Designing a nanobody against a cyanobacterial cupin

The target is a cupin from Cyanophyceae: MFNNSNNPQASILYRHGDVLIRHIASLPVGAQKRLGATLAHGEITGHSHRIQQSHAVQLWVHGSDLFLEVKEPNATLVHEEHRAIELPQGLYHVWRQREYRPDAYVEVVD

The starting nanobody, numbered sequentially rather than by an antibody scheme: QVQLVESGGGLVQPGRSLRLSCAASGYSVRYLVLAWYRQAPGKQRELVASIMLDGDTYYADSVKGRFTISRDNGKNTVYLQMNSLKPEDTAVYYCNVRNSGYWGQGTQVTVSS

A model of the two together, with the target as the first chain:
């Protein structure tokens, strides 16, 4: 099997409310550490999407992009209004969906 | 595009040591989460060890205390130091960028008297 990013492995897309998370192979050159383990805040409620085990992760930023490094075998993404999602060790791109979309994303495991 | 080349495998007696190297090109190892996997004949490939961006490490239970993963950013290389080798460590060892399709070709380790 050739090793080719334009033929992506069956990739996992995680959805946690309007927060989207996808596996990536590499952190962009020049990404910088960001303190904390909170991926996103609610504008009004004070609720947040965050990693429960803050010591198990490192957040990184590059330009307007947010990245998550899960350093332990598992990290738990939590929010007051959503079910927890378990994220295995590795690197992720994290972003927010700004428009309503009824999502039926099902993780696809390779 | 990352390329990985393993080396350092061989035939050794039980109780001896080997050091495997994974030389990377095309991207700096400082921005990759790298892992060693192994596959014995007739068995599934299994994770052996991984190393994080800041150098934190994880090991499979079967190798804890015997194997050490490390990284040299200046040489763009990741190592697996394998001490106290046992016959059950016999396998092809592969270097991999976690959550990617980037794998090395593998290097054979055989532990036998």
């Amino acid at each position: 099997m050739f090793n080719n990013s334009n033929n992506p492995q069956a990739s996992i897309l995680y959805r946690h409310g309007d927060v989207l998370i996808r596996h990536i192979a590499s952190l962009p050159v020049g990404a910088q550490k960001r303190l904390g383990a909170t991926l996103a805040h609610g504008e009004i409620t004070g609720h947040s999407h965050r990693i429960q085990q803050s010591h198990a992760v490192q957040l990184w930023v590059h330009g307007s992009d947010l990245f998550l490094e899960v350093k332990e075998p598992n990290a738990t993404l939590v929010h007051e209004e959503h079910r927890a999602i378990e994220l295995p060790q590795g690197l992720y791109h994290v972003w927010r969906q700004r428009e309503y979309r009824p999502d039926a994303y099902v993780e696809v495991v390779d | 595009q990352v390329q990985l080349v393993e080396s350092g495998g061989g035939l050794v007696q039980p109780g001896r040591s080997l050091r495997l190297s994974c030389a990377a090109s095309g991207y700096s190892v400082r921005y990759l989460v790298l892992a060693w996997y192994r596959q014995a004949p007739g068995k599934q490939r299994e994770l052996v060890a991984s190393i994080m961006l800041d150098g934190d490490t994880y090991y499979a239970d079967s190798v804890k205390g015997r194997f050490t993963i490390s990284r040299d950013n200046g040489k763009n290389t990741v190592y697996l130091q394998m001490n106290s080798l046992k016959p059950e460590d016999t396998a092809v060892y592969y270097c991999n960028v976690r959550n990617s399709g980037y794998w090395g070709q593998g290097t054979q380790v055989t532990v036998s008297s």

All structures and binding effects here are model predictions, not experimental findings.

1. Problem: Does binding get worse or better when the binder's CDR2 residue Leu53 changes to Trp? Solution: Much worse, the model predicts. Leu53 rests against the target's Leu27, Trp60, Glu69 and Leu91, and its backbone hydrogen-bonds to Glu69. With Trp, no reliable binding arrangement emerges, possibly because the double ring is too bulky. The starting design remains the parent sequence.

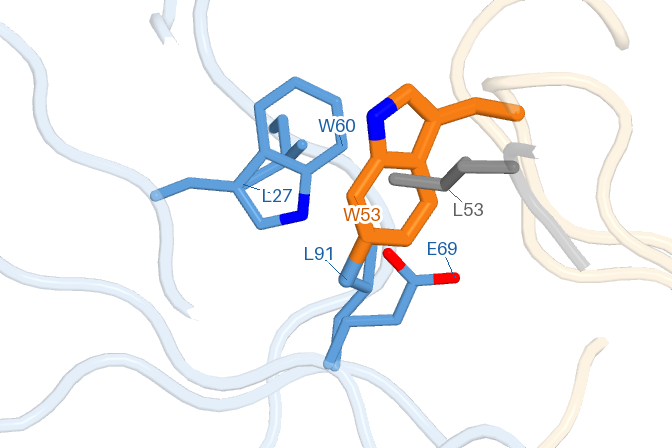
Leu53 to Trp beside Leu27, Trp60, Glu69 and Leu91, with the old side chain gray, the new one orange and target residues blue. Only one of the repeated predictions is pictured each time, with dashes for its possible hydrogen bonds; the discussion ignores those that don't recur across predictions.

2. Problem: Changing Leu32 to Met in CDR1 and Asp54 to Thr in CDR2 improves on the parent sequence. Agree or disagree? Solution: Disagree; predicted binding is far worse. Leu32 touches the target's Ser26, while Asp54 forms a salt bridge with its Lys71, despite lying near the like-charged Glu69. The variant cannot be placed confidently. Losing the salt bridge may matter, but the two changes cannot be separated.

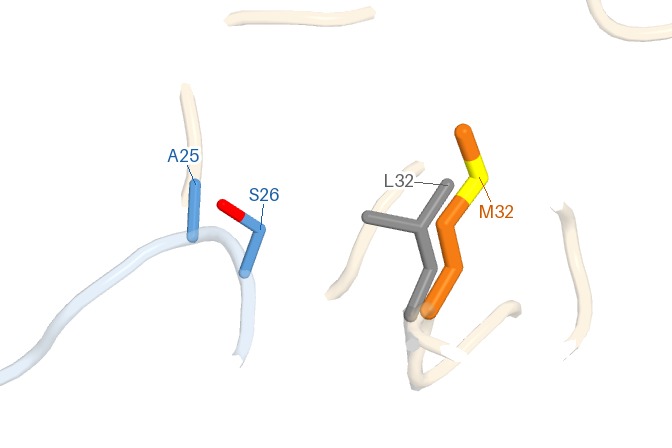
Leu32 to Met near target Ala25 and Ser26, with the variant laid onto the earlier pose.

3. Problem: What happens to binding on changing Leu53 to Thr, together with Arg98 to Leu in CDR3? Solution: It is predicted to go up. Thr53 gives up the target's Trp60 but keeps the other contacts, and its hydroxyl adds a hydrogen bond to Glu69. Arg98 only grazes the target's Ile24 and Gln89, whereas Leu98 settles against Gln89. Either change could be responsible, and both enter the parent sequence.

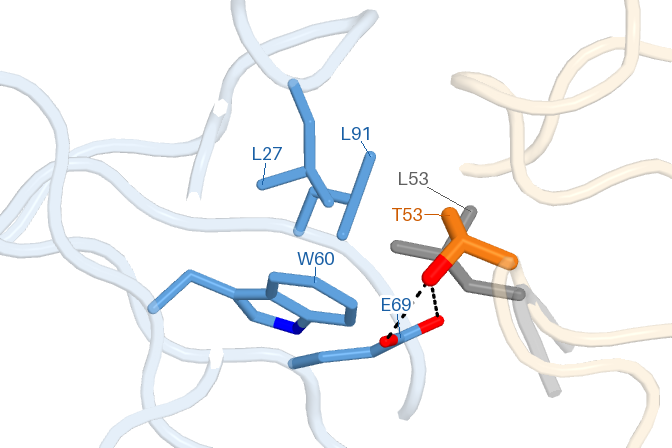
Leu53 to Thr among target Leu27, Trp60, Glu69 and Leu91.

4. Problem: Is binding worse or better after changing Asn99 to Phe in CDR3? Solution: Better, according to the prediction. Asn99 hydrogen-bonds to the target's His23 and the backbone of Gln89. Phe forfeits those bonds but lies against His23 and the whole stretch from Pro88 to Tyr92. Covering this largely strand-built surface with a flat, nonpolar ring seems to be worth more. Phe99 is carried forward.

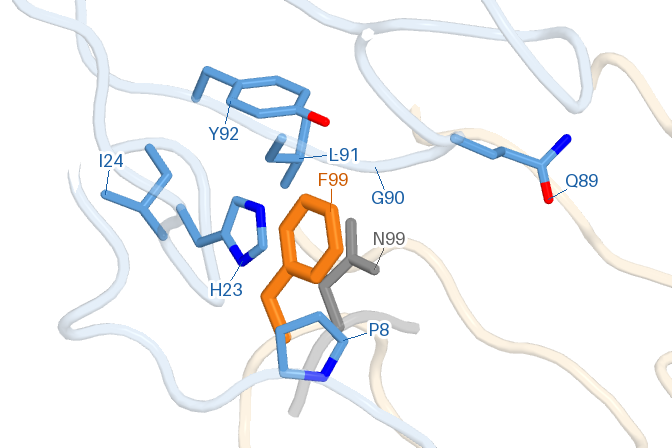
Asn99 to Phe near target His23, Gln89, Gly90, Leu91 and Tyr92.

5. Problem: Changing Met52 to His in CDR2 makes a better binder than the parent sequence. Agree or disagree? Solution: Disagree; it is expected to bind far worse. Both side chains touch the target's Lys71 and Gln89, and His even adds a hydrogen bond to the Lys71 backbone. The contacts do not explain the loss, though burying a polar ring may be costly here. Met52 stays.

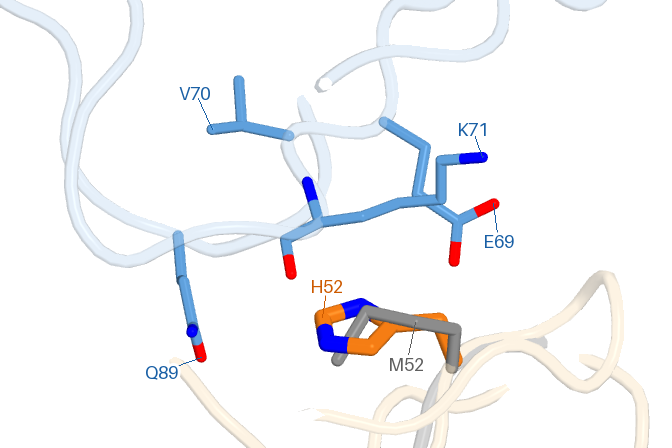
Met52 to His beside target Glu69, Val70, Lys71 and Gln89.

6. Problem: What does changing Tyr27 to Ile in CDR1 do to binding? Solution: Predicted binding drops sharply. Tyr27 leans on the target's Ser26 and hydrogen-bonds to the Leu27 backbone, while the shorter Ile makes no lasting contact. The binder's Tyr31 also loses its packing with target Leu27, and Phe99 loses target Leu91 and Tyr92. Tyr27 may therefore help seat the wider interface, and it is retained.

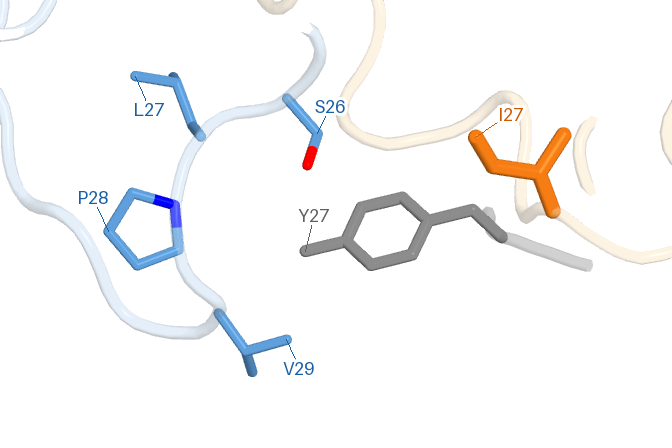
Tyr27 to Ile along target Ser26, Leu27, Pro28 and Val29.

7. Problem: Does binding get worse or better with Gly101 to His in CDR3? Solution: Much worse, by the model's estimate. Gly101 only brushes the target's Asn3 and Asn4. His101 gains a backbone hydrogen bond to Asn4, but the binder's Phe99 parts from target Leu91 and Tyr92. Glycine's small size or flexibility may let the loop position that ring, and Gly101 stays.

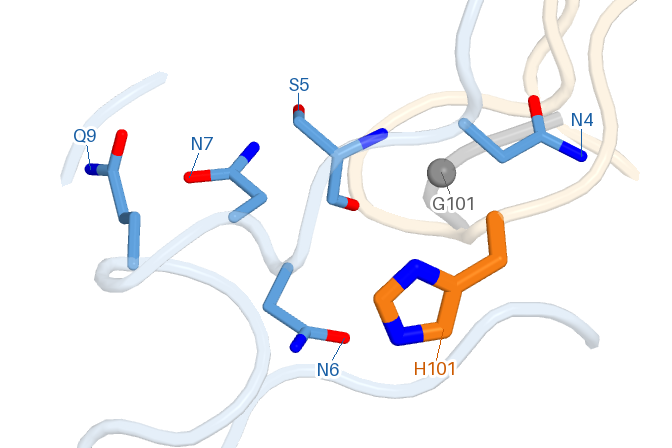
Gly101 to His near target Asn4, Ser5, Asn6, Asn7 and Gln9.

8. Problem: The design with Thr53 to Arg binds better than the parent sequence. Agree or disagree? Solution: Disagree; the prediction is far worse. Thr53 fits against the target's Leu27, Glu69 and Leu91, hydrogen-bonding to Glu69 through both backbone and side chain. Arg could in principle pair with that glutamate, yet no dependable complex is found. A long, charged side chain probably suits this partly hydrophobic spot poorly.

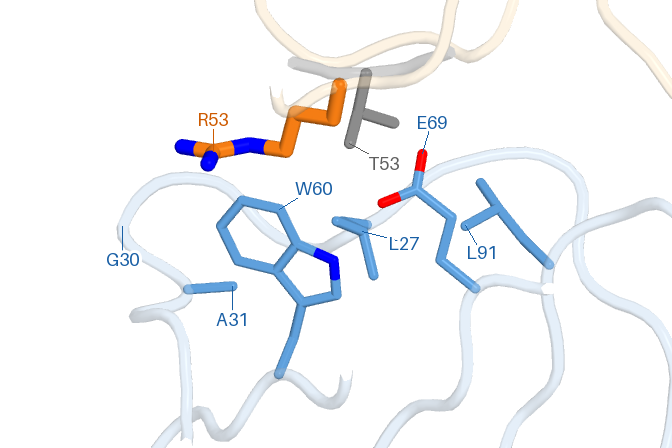
Thr53 to Arg near target Leu27, Trp60, Glu69 and Leu91.

9. Problem: What happens to binding with Phe99 to Ile? Solution: It goes down in the model. Of the target surface that Phe covers, Ile touches only His23. The binder also shifts, and its Thr53 loses target Leu91. A branched aliphatic side chain apparently cannot replace the broad face of the ring, so Phe99 remains.

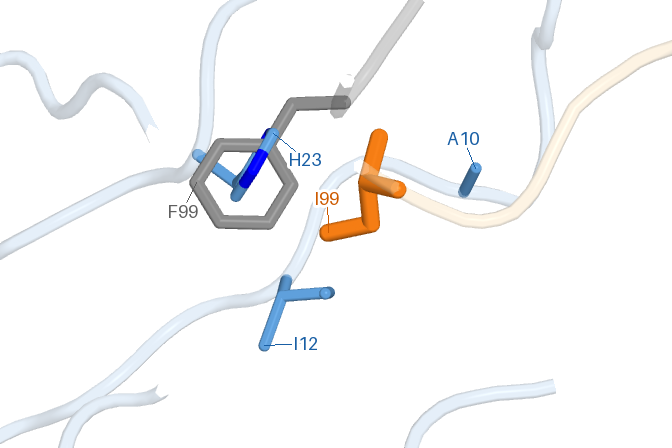
Phe99 to Ile near target Ala10, Ile12 and His23, with the old binder laid onto the new pose.

10. Problem: Is binding worse or better with Tyr31 to Phe in CDR1? Solution: Much worse, as computed. Phe keeps the backbone-to-backbone hydrogen bond with the target's Leu27 and the contact with Val29, but no longer packs against Leu27. The binder's Tyr27 also loses its hydrogen bond to target Leu27, and Phe99 loses target Gln89. The missing hydroxyl has no evident target partner, so its role may be indirect. Tyr31 is kept.

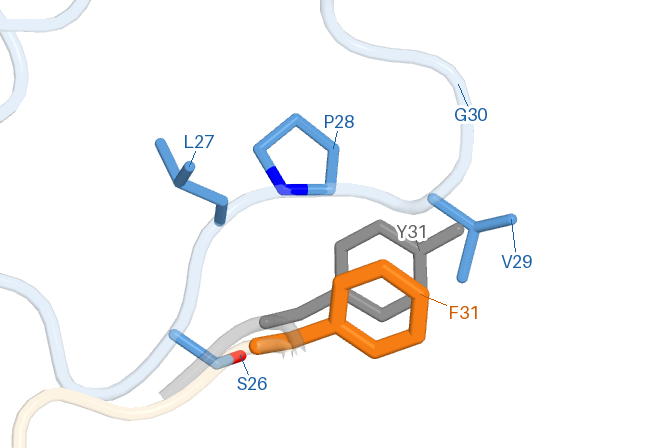
Tyr31 to Phe beside the target stretch from Ser26 to Gly30.

11. Problem: Changing Thr53 to Tyr improves on the parent sequence. Agree or disagree? Solution: Disagree; modelled binding is far worse. Tyr also carries a hydroxyl, but at the end of a large ring, poorly placed to copy the threonine's bond to target Glu69. As with Trp and Arg, the model finds no convincing placement, which suggests that room here is limited.

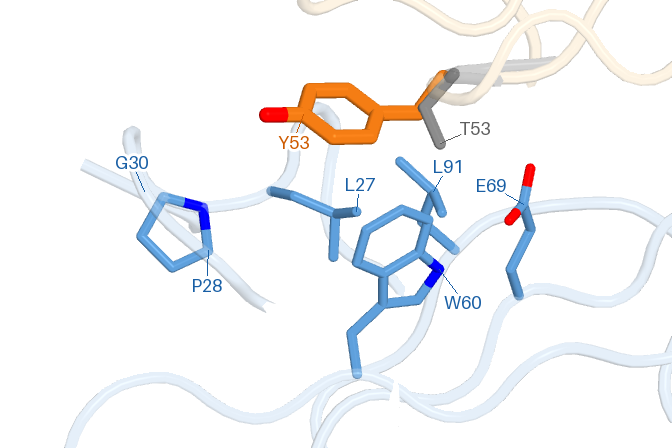
Thr53 to Tyr near target Leu27, Trp60, Glu69 and Leu91.

12. Problem: What happens to binding when Leu32 to Ala is combined with Thr53 to Ile? Solution: It is predicted to fall steeply. Ala32 still touches the target's Ser26. Ile53 reaches target Trp60 but lacks the side-chain hydrogen bond to Glu69, and the binder's Tyr27 loses its hold on target Ser26 and Leu27. This design alone cannot show which change matters, and neither is kept.

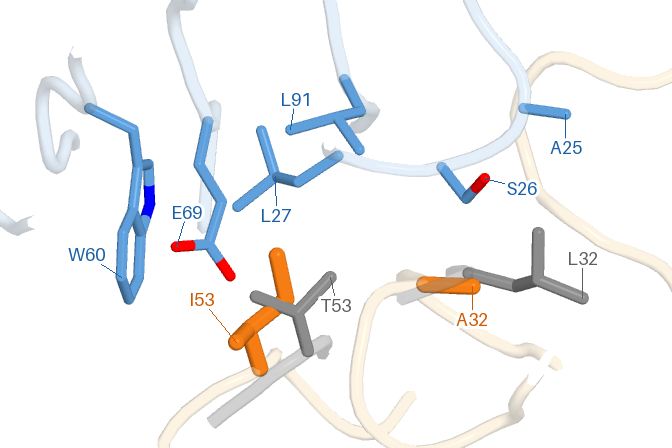
Thr53 to Ile and Leu32 to Ala, with target Ala25, Ser26, Leu27, Trp60, Glu69 and Leu91.

13. Problem: Does binding get worse or better with Leu32 to Phe? Solution: Much worse, the model suggests. Leu32 makes a modest contact with the target's Ser26, and with Phe no trustworthy complex emerges. The rigid ring may crowd this target loop or disturb CDR1 itself. Leu32 stays.

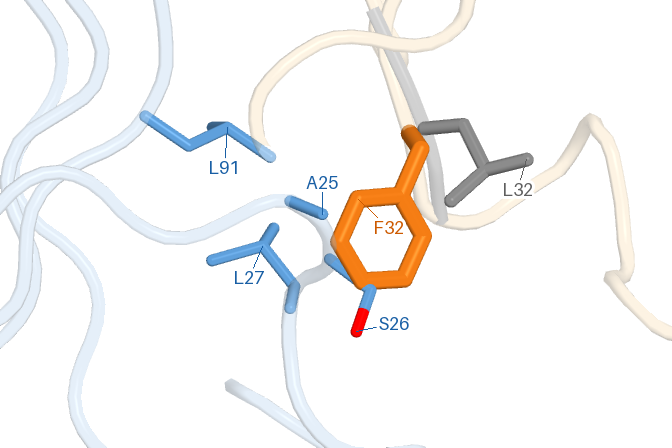
Leu32 to Phe near target Ala25, Ser26, Leu27 and Leu91, with the variant laid onto the earlier pose.

14. Problem: The design with Phe99 to Tyr outperforms the parent sequence. Agree or disagree? Solution: Disagree; expected binding is far weaker. Tyr keeps the target's His23, Pro88, Gln89 and Gly90, adds Gln9 and hydrogen-bonds to the Gln89 backbone, but loses Leu91 and Tyr92. Accommodating the hydroxyl may draw the ring away from those two hydrophobic residues, so an aromatic ring alone appears insufficient.

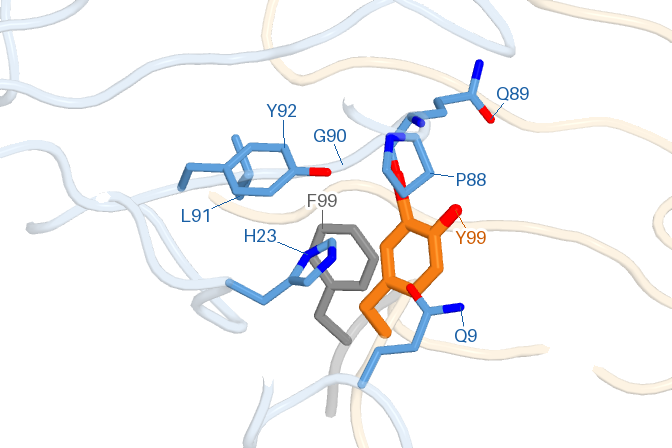
Phe99 to Tyr with target Gln9, His23 and Pro88 through Tyr92.

15. Problem: What happens to binding with Phe99 to Leu? Solution: It likely drops a long way, going by the prediction. Leu touches the target's Gln9 and His23 but leaves the whole Pro88 to Tyr92 stretch. New backbone hydrogen bonds, from Leu99 to target His23 and from the binder's Ser100 to target Asn7, apparently do not compensate. As with Ile, hydrophobicity without the ring seems to fall short.

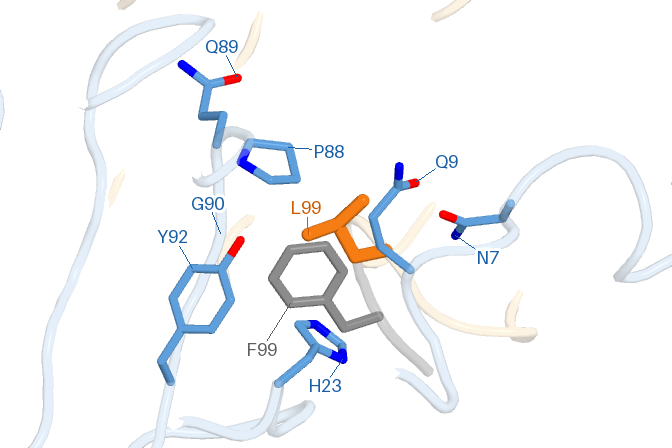
Phe99 to Leu near target Asn7, Gln9, His23, Gln89 and Tyr92.

16. Problem: Is binding worse or better with Thr53 to Ile alone? Solution: Much worse, in the prediction. Ile reaches the target's Trp60 but loses the side-chain bond to Glu69. The binder's Tyr31 gains a hydrogen bond to the target's Gly30 backbone, while Phe99 loses target Leu91 and Tyr92. Both Thr and Ile are beta-branched, so the hydroxyl or smaller size probably favors Thr. This change suffices for a large loss, leaving the effect of Ala32 in design 12 unresolved.

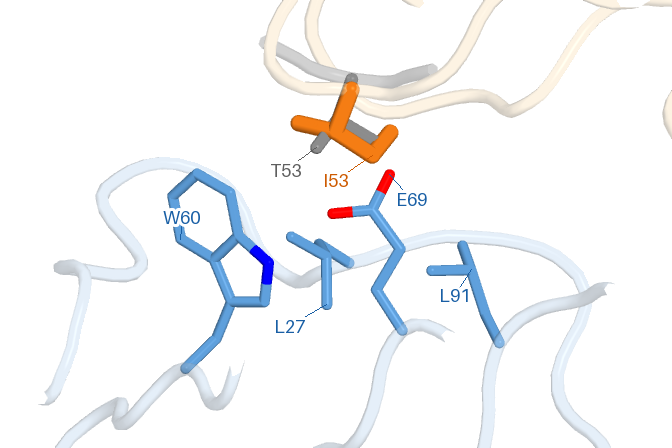
Thr53 to Ile among target Leu27, Trp60, Glu69 and Leu91.

17. Problem: Changing Met52 to Phe makes a better binder than the parent sequence. Agree or disagree? Solution: Agree; it is predicted to bind better. Phe keeps the target's Lys71 and Gln89 and adds Glu69, while the binder's Asp54 now packs against target Lys33 and Trp60. Tyr27 loses its hydrogen bond to target Leu27, and Tyr31 its packing there. Unlike polar His, a nonpolar ring may sit well along the carbon portions of these long target side chains. Phe52 is carried forward.

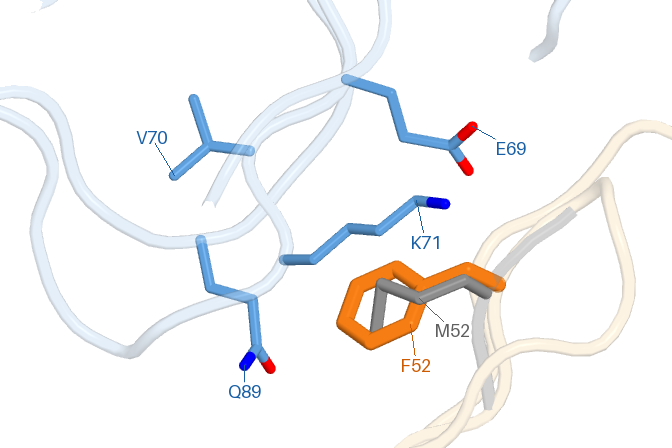
Met52 to Phe beside target Glu69, Val70, Lys71 and Gln89.

The best design overall combines Met52 to Phe, Leu53 to Thr, Arg98 to Leu and Asn99 to Phe. It is predicted to bind far better than the start, with a confidently modelled interface.

Its sequence: QVQLVESGGGLVQPGRSLRLSCAASGYSVRYLVLAWYRQAPGKQRELVASIFTDGDTYYADSVKGRFTISRDNGKNTVYLQMNSLKPEDTAVYYCNVLFSGYWGQGTQVTVSS

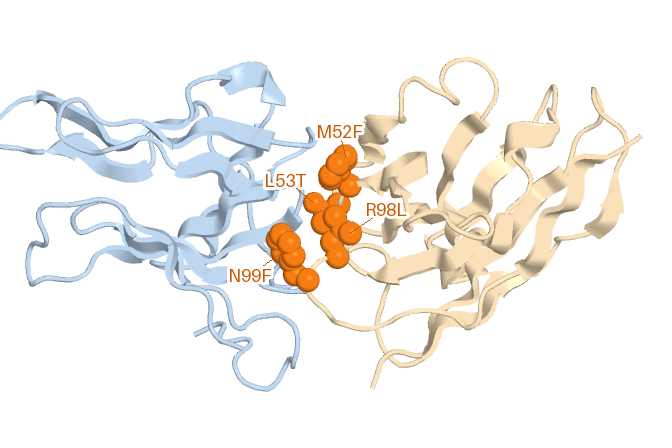
The final complex, with the target pale blue, the binder pale orange and side chains that differ from the start as orange spheres.

Against this target, the predictions favor two nonpolar rings on the binder: Phe99 across the target's His23 and Pro88 to Tyr92, and Phe52 against its Glu69, Lys71 and Gln89. Position 53 does best with a small hydroxyl-bearing side chain that can bond to target Glu69. In CDR1, Tyr27, Tyr31 and Leu32 are favored along the target's Ser26 to Val29 loop, and in CDR3 glycine is preferred to His at 101.

Other contacts are present but never tested singly. The binder's Asp54 forms salt bridges with target Lys33 and Lys71, and Asp56 with Lys71. Its Ser50 and Leu98 meet target Gln89, Val33 meets Leu91, and Tyr58 meets Pro73.

The predictions disfavor large side chains or Ile at 53, His at 52, Phe at 32, and Tyr or aliphatic replacements at 99. They also suggest that an extra hydrogen bond is a poor trade when Phe99 loses the target's Leu91 and Tyr92.